# Substitutions in a nanobody designed against an antibiotic biosynthesis monooxygenase

The starting design was a nanobody (VHH) modelled against an antibiotic biosynthesis monooxygenase from Pseudomonadota. All structures and binding outcomes described here were computational predictions, not measurements.

Target sequence: MVIEITNYYALPGQFEAVLAQREHASQVRAELGLPAGRIFRKLEGAGPDVRWECYFENRAAYEADLARRNNSAEFRAARECMHTLLERFERHLQTEADTSRIVADPLRNC

Starting nanobody: DVQLQESGGGLVQAGGSLRLSCAASGSIDDFAIVGWWRQAPGKEREFVARIAYGGSIYLADSVKGRFTISIDSAENTLALQMNRLKPEDTAVYYCFANEDDEYWGQGTQVTVSS

The predicted pose of the binder on its target:
């Protein structure tokens, strides 16, 4: 399992515009036959204003998705429009940790 | 790997001006976002200004009308013109570039005396 994460930090007053633009980008993904992913808005705290997550079965599935979105002028335009609404953004790729091999009590370390 | 180097910081009296410059090792025109952040002692890093790909400019309300952000494509530099400086503008100013990764300069000190 691989997860792609994008964290969006909106310009002042642009929170709803970032959210709407992320929804539009997910519609473009669906038109390409790609998973739409999940969209989260900030509830509280210092984190991103909007977060997008998408799960892939494996790295090969992620790379096939990446190749397809990168060949789309419509997706590129959606991404460029998003950048005009942001102070900054972060993009991360992570894999689910395999905890099945962790010793049940490794940890009286703390 | 992108390297950013700030210059132009220093000590200036209130009401004065400074011009900050940031040299980039990669083409500055190609980043999704380039800009300036600042950090005063004991405070969190604060957004100042940015230029997005395609030329869209945004300035924080605290500096709007006093600061101007620009790119010099020929010199491959990002600039921040700071006019009518106030003591509350005292901070370390960081050049920032954003693509998939974030890149930060080491910072340049700006001190505005009363």
């Amino acid at each position: 399992m691989v997860i792609e994460i994008t964290n969006y930090y909106a310009l002042p007053g642009q929170f709803e515009a970032v959210l709407a633009q992320r929804e539009h980008a997910s519609q473009v993904r669906a038109e390409l036959g790609l998973p739409a992913g999940r969209i989260f808005r900030k509830l509280e705290g210092a984190g991103p204003d909007v977060r997008w997550e998408c799960y892939f079965e494996n790295r090969a599935a992620y790379e096939a998705d990446l190749a397809r979105r990168n060949n789309s002028a419509e997706f590129r335009a959606a991404r460029e429009c998003m950048h005009t609404l942001l102070e900054r953004f972060e993009r991360h790729l992570q894999t689910e940790a395999d905890t099945s091999r962790i010793v049940a009590d490794p940890l009286r370390n703390c | 790997d992108v390297q950013l180097q700030e210059s132009g910081g220093g000590l200036v009296q209130a009401g004065g001006s400074l011009r900050l410059s940031c040299a980039a090792s990669g083409s500055i025109d190609d980043f999704a976002i380039v800009g300036w952040w600042r950090q005063a002692p004991g405070k969190e890093r604060e957004f100042v200004a940015r230029i997005a790909y395609g030329g869209s400019i945004y300035l924080a309300d605290s500096v709007k009308g006093r600061f101007t952000i620009s790119i010099d494509s020929a010199e491959n530099t990002l600039a921040l013109q700071m006019n009518r400086l106030k003591p509350e503008d005292t901070a370390v100013y960081y050049c920032f570039a954003n693509e998939d990764d974030e890149y930060w300069g080491q910072g340049t000190q700006v001190t505005v005396s009363s």

Residues are numbered sequentially along each chain, rather than by an antibody scheme. The nanobody sat across a target helix (Glu80, His83, Thr84), a strand (Glu87 to Arg91) and nearby loop residues (Leu11, Pro12, Leu86). Of its three complementarity-determining regions, CDR1 lay against His83, Leu86 and Phe89, CDR2 reached the helix and loops, and CDR3 ran beside the strand. From the nanobody framework, Trp37 contacted the target's Glu87 and Arg88, while Phe47 met Leu11 and Glu87.

Each trial altered the best design so far, called the parent, and was compared with it. All substitutions were in the nanobody.

## Trial 1: D100G

D100G, in CDR3, left predicted binding essentially unchanged. Asp100 had rested against the target's Arg91 and formed a salt bridge with it, whereas Gly100 made a backbone-to-backbone hydrogen bond to the same residue. That bond may have offset the lost charge pair. The starting design remained the parent.

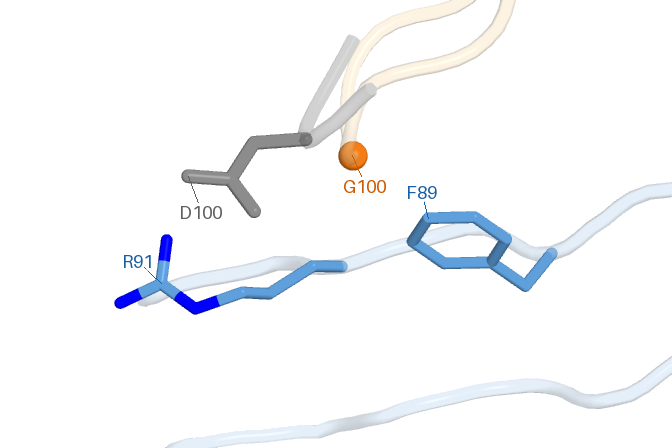
D100G beside the target's Phe89 and Arg91, with the old side chain in gray, the new residue in orange and target residues in blue. The close-ups each come from a single predicted structure, whose polar contacts are dashed; the description keeps to bonds found in a majority of the models.

## Trial 2: I33V/A52V

I33V/A52V, spanning CDR1 and CDR2, made the nanobody much less likely to bind, by the model. Ile33 had nestled against the target's Leu86 and Phe89, and Ala52 had only grazed His83 and Thr84. The variant could not be placed reliably. A shorter residue 33 might have left a gap, or a branched residue 52 might have crowded the helix, but the effects could not be separated. Both were dropped.

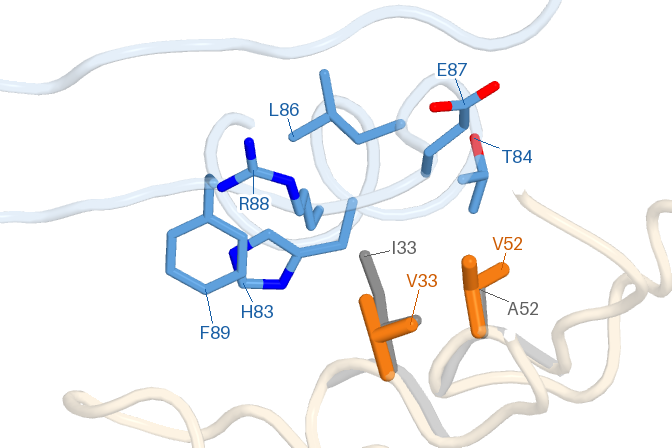
I33V/A52V laid onto the parent's pose, near the target's His83, Thr84 and Leu86 to Phe89.

## Trial 3: E99D

With E99D in CDR3, the modelled interaction got stronger. Both glutamate and aspartate only brushed the target's Phe89, so the contacts did not explain the gain. The shorter side chain, with the same charge, may have suited the loop's conformation. This variant became the parent.

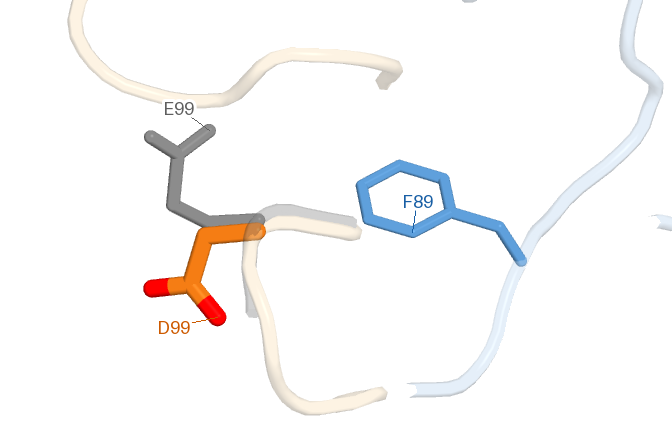
E99D next to the target's Phe89.

## Trial 4: N98Q/D99G

The CDR3 pair N98Q/D99G was predicted to destabilize the complex severely. Asn98 had lain against the target's Arg88 and Phe89 and hydrogen-bonded to the Phe89 backbone, while Asp99 made only glancing contact. No dependable pose emerged. The longer glutamine could have misplaced the bonding amide, and glycine could have loosened the loop. Neither was tested alone, and neither was kept.

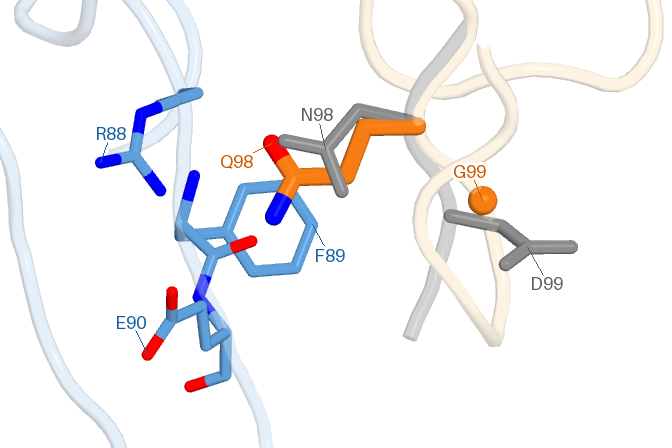
N98Q/D99G overlaid on the parent's pose beside the target's Arg88, Phe89 and Glu90.

## Trial 5: I57T

Predicted binding was about the same after I57T in CDR2. Neither isoleucine nor threonine kept a consistent contact with the target, which probably explained why a smaller, more polar side chain mattered so little. The parent retained Ile57.

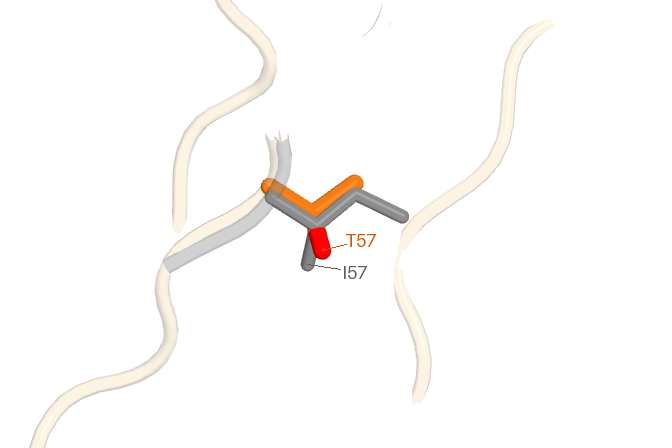
I57T, with no target residue close enough to be drawn.

## Trial 6: D100G/D101I

D100G/D101I, in CDR3, was predicted to strengthen binding. In this parent, Asp100 had formed salt bridges with the target's Arg79 and Arg91, along with a backbone hydrogen bond to Arg91. Gly100 kept only the backbone bond, and residue 101 stayed away from the target before and after.

No new contact accounted for the gain. Removing adjacent negative charges may have eased repulsion within an acidic loop. D100G alone had been neutral in trial 1, but on a different parent, so the credit could not be divided here. Both substitutions were carried forward.

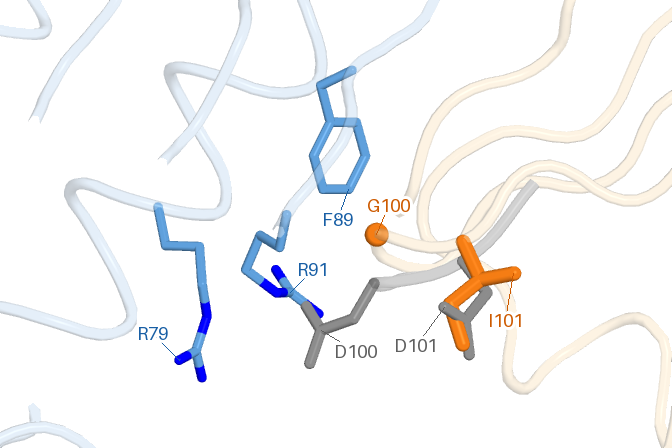
D100G/D101I with the target's Arg79, Phe89 and Arg91.

## Trial 7: R50Y

R50Y, in CDR2, sharply reduced predicted binding. Arg50 had hydrogen-bonded to the backbone of the target's Thr84 and Leu86, where the helix gave way to a loop. Arginine's guanidinium group can donate to several backbone carbonyls at once, which tyrosine cannot. Losing this anchor probably explained why the model found no convincing pose. Arg50 stayed.

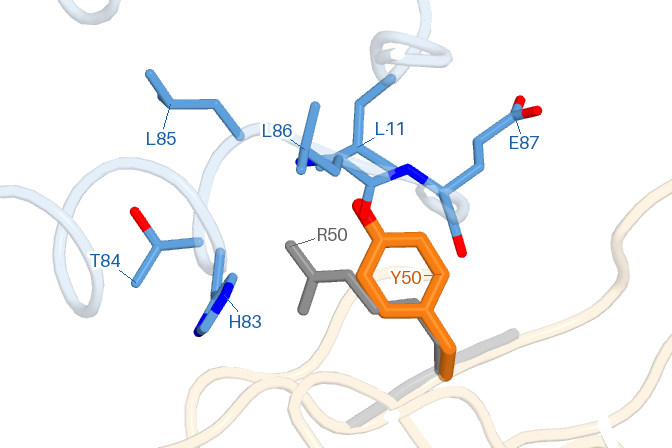
R50Y placed on the parent's pose near the target's Leu11 and His83 to Glu87.

## Trial 8: Y53D

Y53D, in CDR2, made the nanobody more likely to bind, by the model. Tyr53 had leaned on the target's Glu80. Asp53 instead contacted His83 and hydrogen-bonded to it, and the nanobody's Ala52 also settled against that histidine. A carboxylate is a good partner for a histidine NH, and this benefit apparently outweighed the like charge of nearby Glu80. The variant became the new parent.

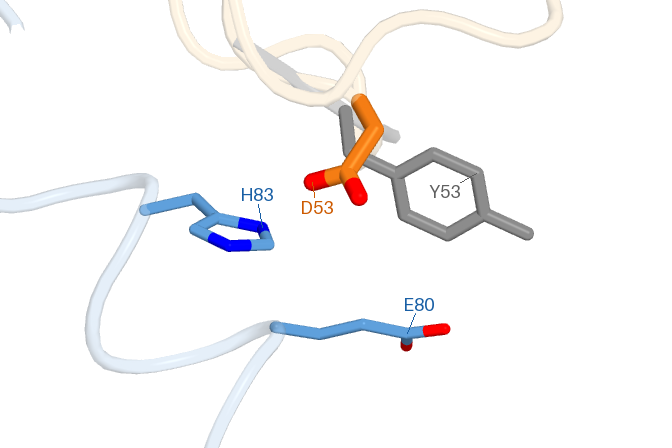
Y53D beside the target's Glu80 and His83.

## Trial 9: G100D

The CDR3 reversion G100D was predicted to weaken binding. Asp100 kept the backbone bond to the target's Arg91 and regained side-chain contact and a salt bridge with it. The nanobody's Asn98 also picked up contact with the target's Arg88.

These additions did not explain the loss. Exposed salt bridges often contribute little, and in this background the loop may have preferred the backbone angles available to glycine. Gly100 was retained.

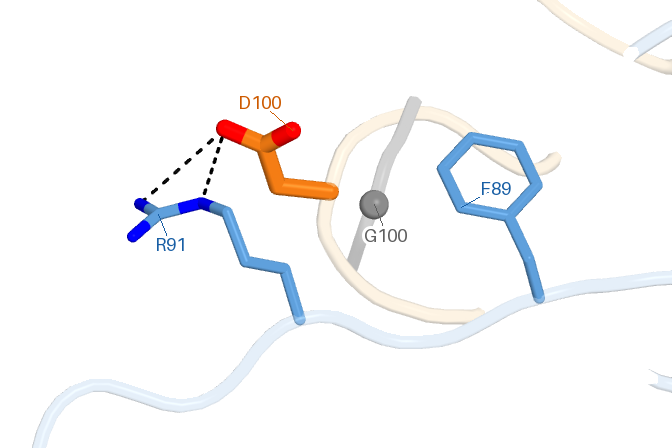
G100D near the target's Phe89 and Arg91.

## Trial 10: D53R

The modelled interaction got far weaker with D53R in CDR2. Asp53 had hydrogen-bonded to the target's His83 despite lying close to Glu80. Arginine might seem a natural match for that glutamate, yet the variant had no reliable pose. It could not accept a hydrogen bond as aspartate could, and its positive charge may have suited His83 poorly. The parent kept Asp53.

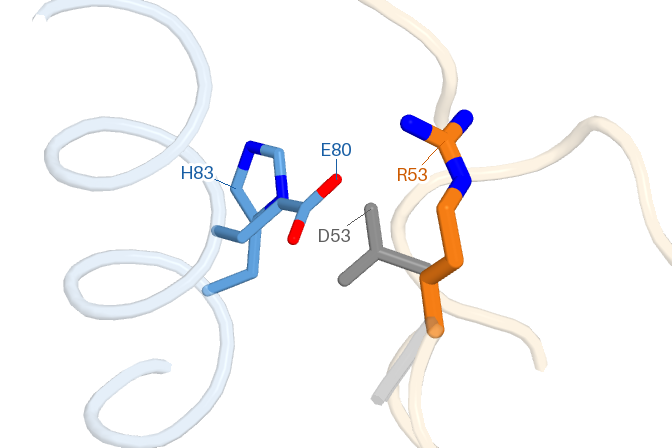
D53R superimposed on the parent's pose by the target's Glu80 and His83.

## Trial 11: R50I

R50I, in CDR2, was predicted to destabilize the complex greatly. Isoleucine's side chain could not replace the hydrogen bonds from Arg50 to the backbone of the target's Thr84 and Leu86, and the model could not settle on a pose. Together with R50Y, this suggested that the site needed arginine's reach and donor groups more than bulk. The substitution was discarded.

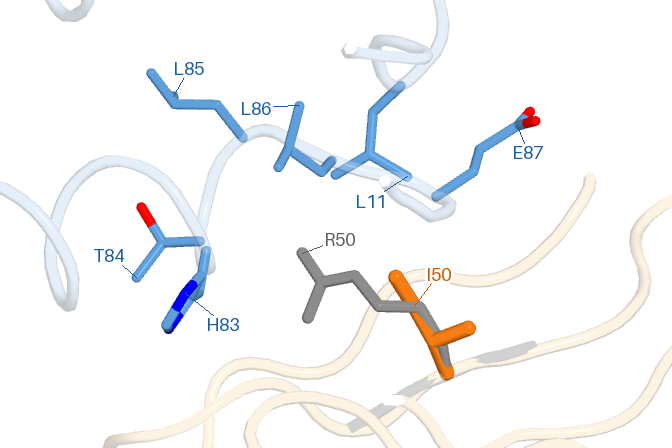
R50I laid onto the parent's pose near the target's Leu11 and His83 to Glu87.

## Trial 12: I33W

Predicted binding fell steeply with I33W in CDR1. Ile33 had fitted against the target's Leu86 and Phe89. Trp33 spread across His83 and Leu86 to Phe89, and hydrogen-bonded to the His83 backbone.

However, the nanobody's Trp37 lost contact with the target's Glu87 and Arg88, and its Phe47 came away from Leu11. The large indole ring seemed to gain local contacts by prying the framework off the target. Ile33 remained.

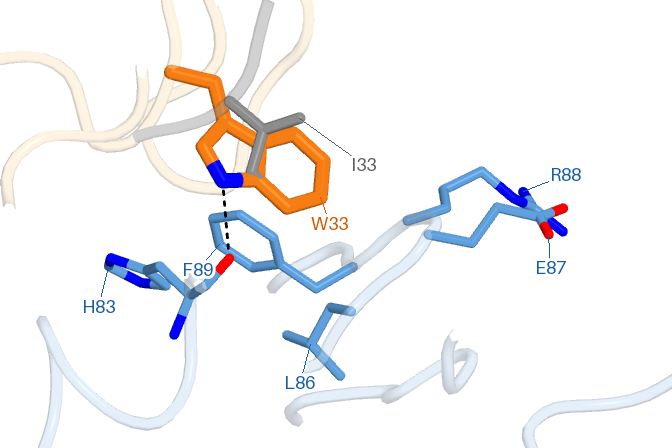
I33W among the target's His83 and Leu86 to Phe89.

## Trial 13: Y58F/F96I

Y58F/F96I, in CDR2 and CDR3, was predicted to weaken binding markedly. Phe58 preserved the tyrosine's contacts with the target's Leu11 and Pro12, but Ile96 lost the contact that Phe96 had made with Arg88. An aromatic face can lie favorably against arginine, so F96I was the likelier cause, although this trial did not isolate it. The pair was set aside.

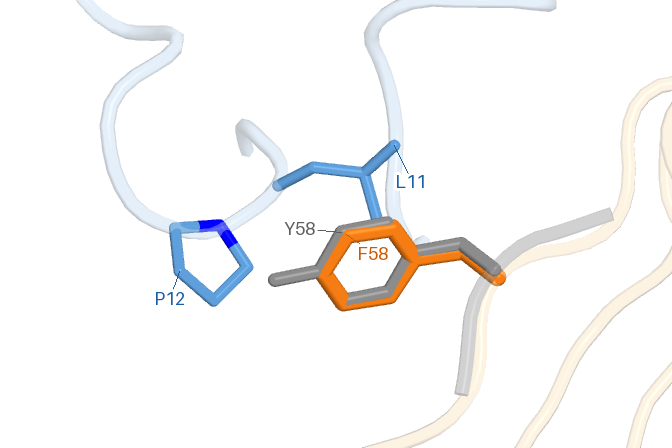
Y58F beside the target's Leu11 and Pro12.

## Trial 14: E102L

By the model, E102L in CDR3 left the nanobody far less likely to bind. Glu102 had contacted the target's Arg88 and Glu90, forming a salt bridge with the former while sitting near the latter's like charge. Leucine removed both attraction and repulsion, and no trustworthy pose remained. The Arg88 pairing probably mattered more, and Glu102 was kept.

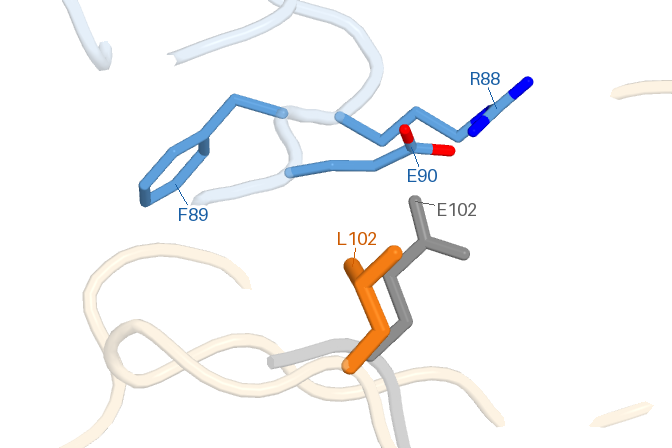
E102L overlaid on the parent's pose near the target's Arg88, Phe89 and Glu90.

## Trial 15: I33L

I33L, in CDR1, made little difference to predicted binding. Leu33 kept contact with the target's Phe89 and exchanged Leu86 for His83 and Arg88. Unlike tryptophan, a hydrophobic side chain of isoleucine's size apparently fitted without disturbing the framework. The parent was unchanged.

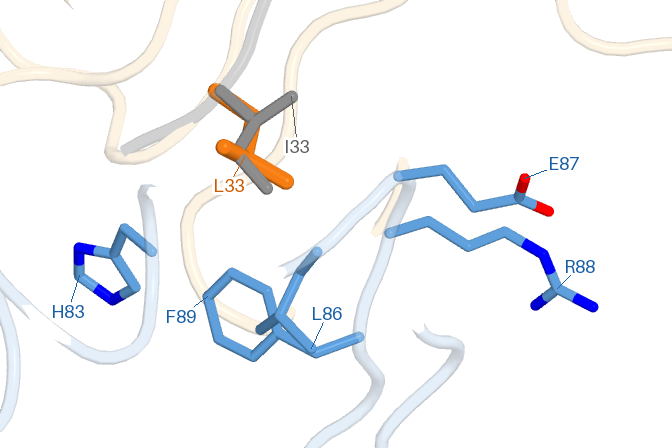
I33L with the target's His83 and Leu86 to Phe89.

## Trial 16: Y58F

With Y58F alone in CDR2, the modelled interaction was about as strong as before. Both rings lay against the target's Leu11 and Pro12, so the hydroxyl appeared dispensable on this nonpolar patch. The result also pointed to F96I as the main cause of the loss in trial 13. The parent kept Tyr58.

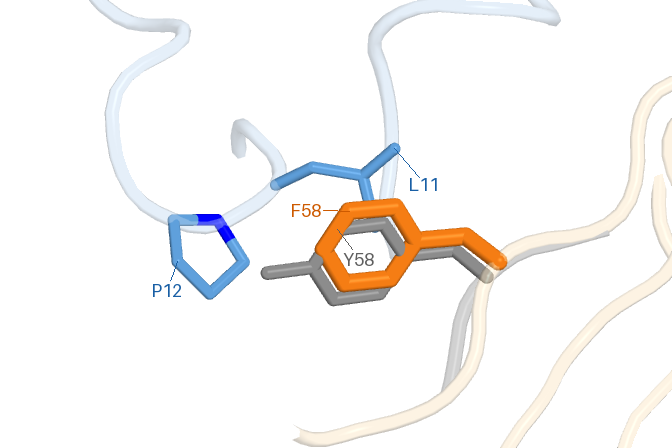
Y58F against the target's Leu11 and Pro12.

## Trial 17: A52V/Y58T

The CDR2 pair A52V/Y58T greatly reduced predicted binding. Val52 touched the target's Thr84 as well as His83, but the nanobody's Asp53 no longer rested against His83, and its Ser56 left Thr84. Thr58 still reached the target's Leu11 but, unlike tyrosine, missed Pro12. Crowding at the helix, loss of the ring or both could have been responsible. Neither substitution was adopted.

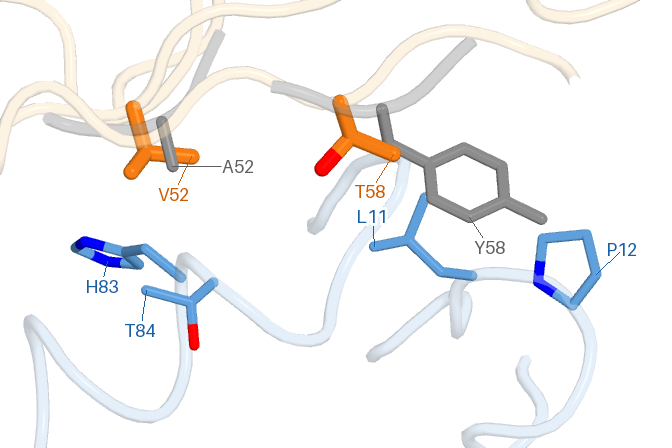
A52V/Y58T near the target's Leu11, Pro12, His83 and Thr84.

## Trial 18: A32P

A32P, in CDR1, was predicted neither to stabilize nor to destabilize the complex appreciably. Like alanine, proline sat against the target's His83 and Phe89, suggesting room for its compact ring. The nanobody's Asp53 gained contact with the target's Glu80, and its Asn98 with Arg88, while its Ala52 slipped off His83. Ala32 stayed in the parent.

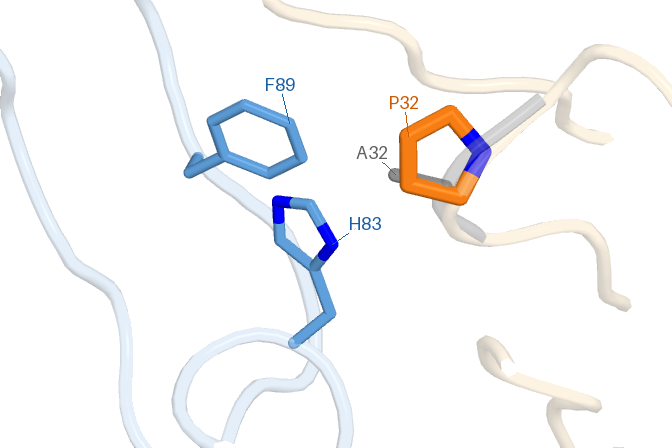
A32P beside the target's His83 and Phe89.

## Trial 19: G100Q

The modelled interaction became much weaker with G100Q in CDR3. Gln100 kept glycine's backbone bond to the target's Arg91 and added side-chain contact and hydrogen bonding to it, while the nanobody's Asn98 touched the target's Arg88. As with G100D, the contacts did not explain the loss. Both results fitted a loop that, in this background, preferred glycine's conformational freedom. The substitution was dropped.

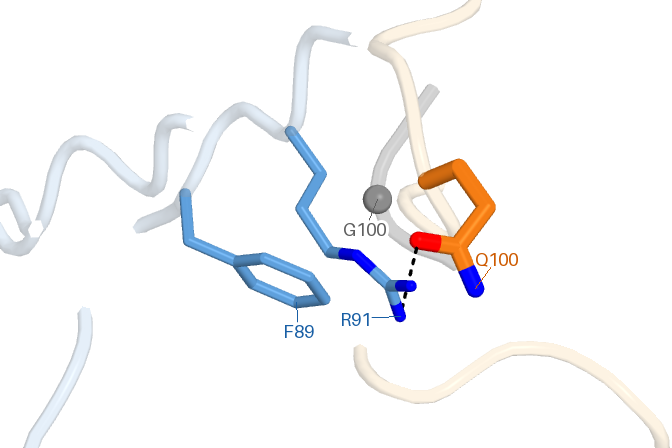
G100Q near the target's Phe89 and Arg91.

## The resulting design

The best design overall came from trial 8 and carried Y53D/E99D/D100G/D101I. It was predicted to bind far better than the starting nanobody, and its interface was modelled with confidence.

Final nanobody: DVQLQESGGGLVQAGGSLRLSCAASGSIDDFAIVGWWRQAPGKEREFVARIADGGSIYLADSVKGRFTISIDSAENTLALQMNRLKPEDTAVYYCFANDGIEYWGQGTQVTVSS

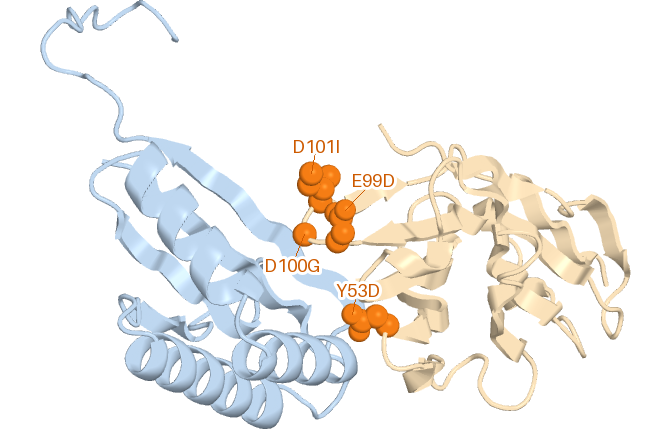
The whole final complex, with the target in pale blue, the nanobody in pale orange and side chains that differ from the start as orange spheres.

## What the predictions favored for this target

Along the target's helix and the following loop, the predictions favored specific polar partners: nanobody Arg50 for the backbone of Thr84 and Leu86, and a short acceptor, Asp53, for His83. Tyrosine or isoleucine at 50 and arginine at 53 were strongly disfavored.

On the strand, the target's Arg88 was best served by an aromatic ring at nanobody position 96 and a carboxylate at 102. The nanobody's Asn98 and Gly100 bonded to the backbone of the target's Phe89 and Arg91, although Asn98 was never changed alone. Aspartate was preferred to glutamate at 99. With Asp99 and Ile101 in place, glycine at 100 did better than either side chain tried, even though both engaged Arg91.

Nonpolar contacts depended on fit. Against the target's Phe89, the model accepted alanine or proline at nanobody position 32 and isoleucine or leucine at 33, and against Leu11 and Pro12 it accepted tyrosine or phenylalanine at 58. Valine at 52 appeared only in poorly performing pairs, making alanine the safer choice. The predictions argued against extra bulk, such as Trp33, that gained local contacts at the cost of those made by framework Trp37 and Phe47.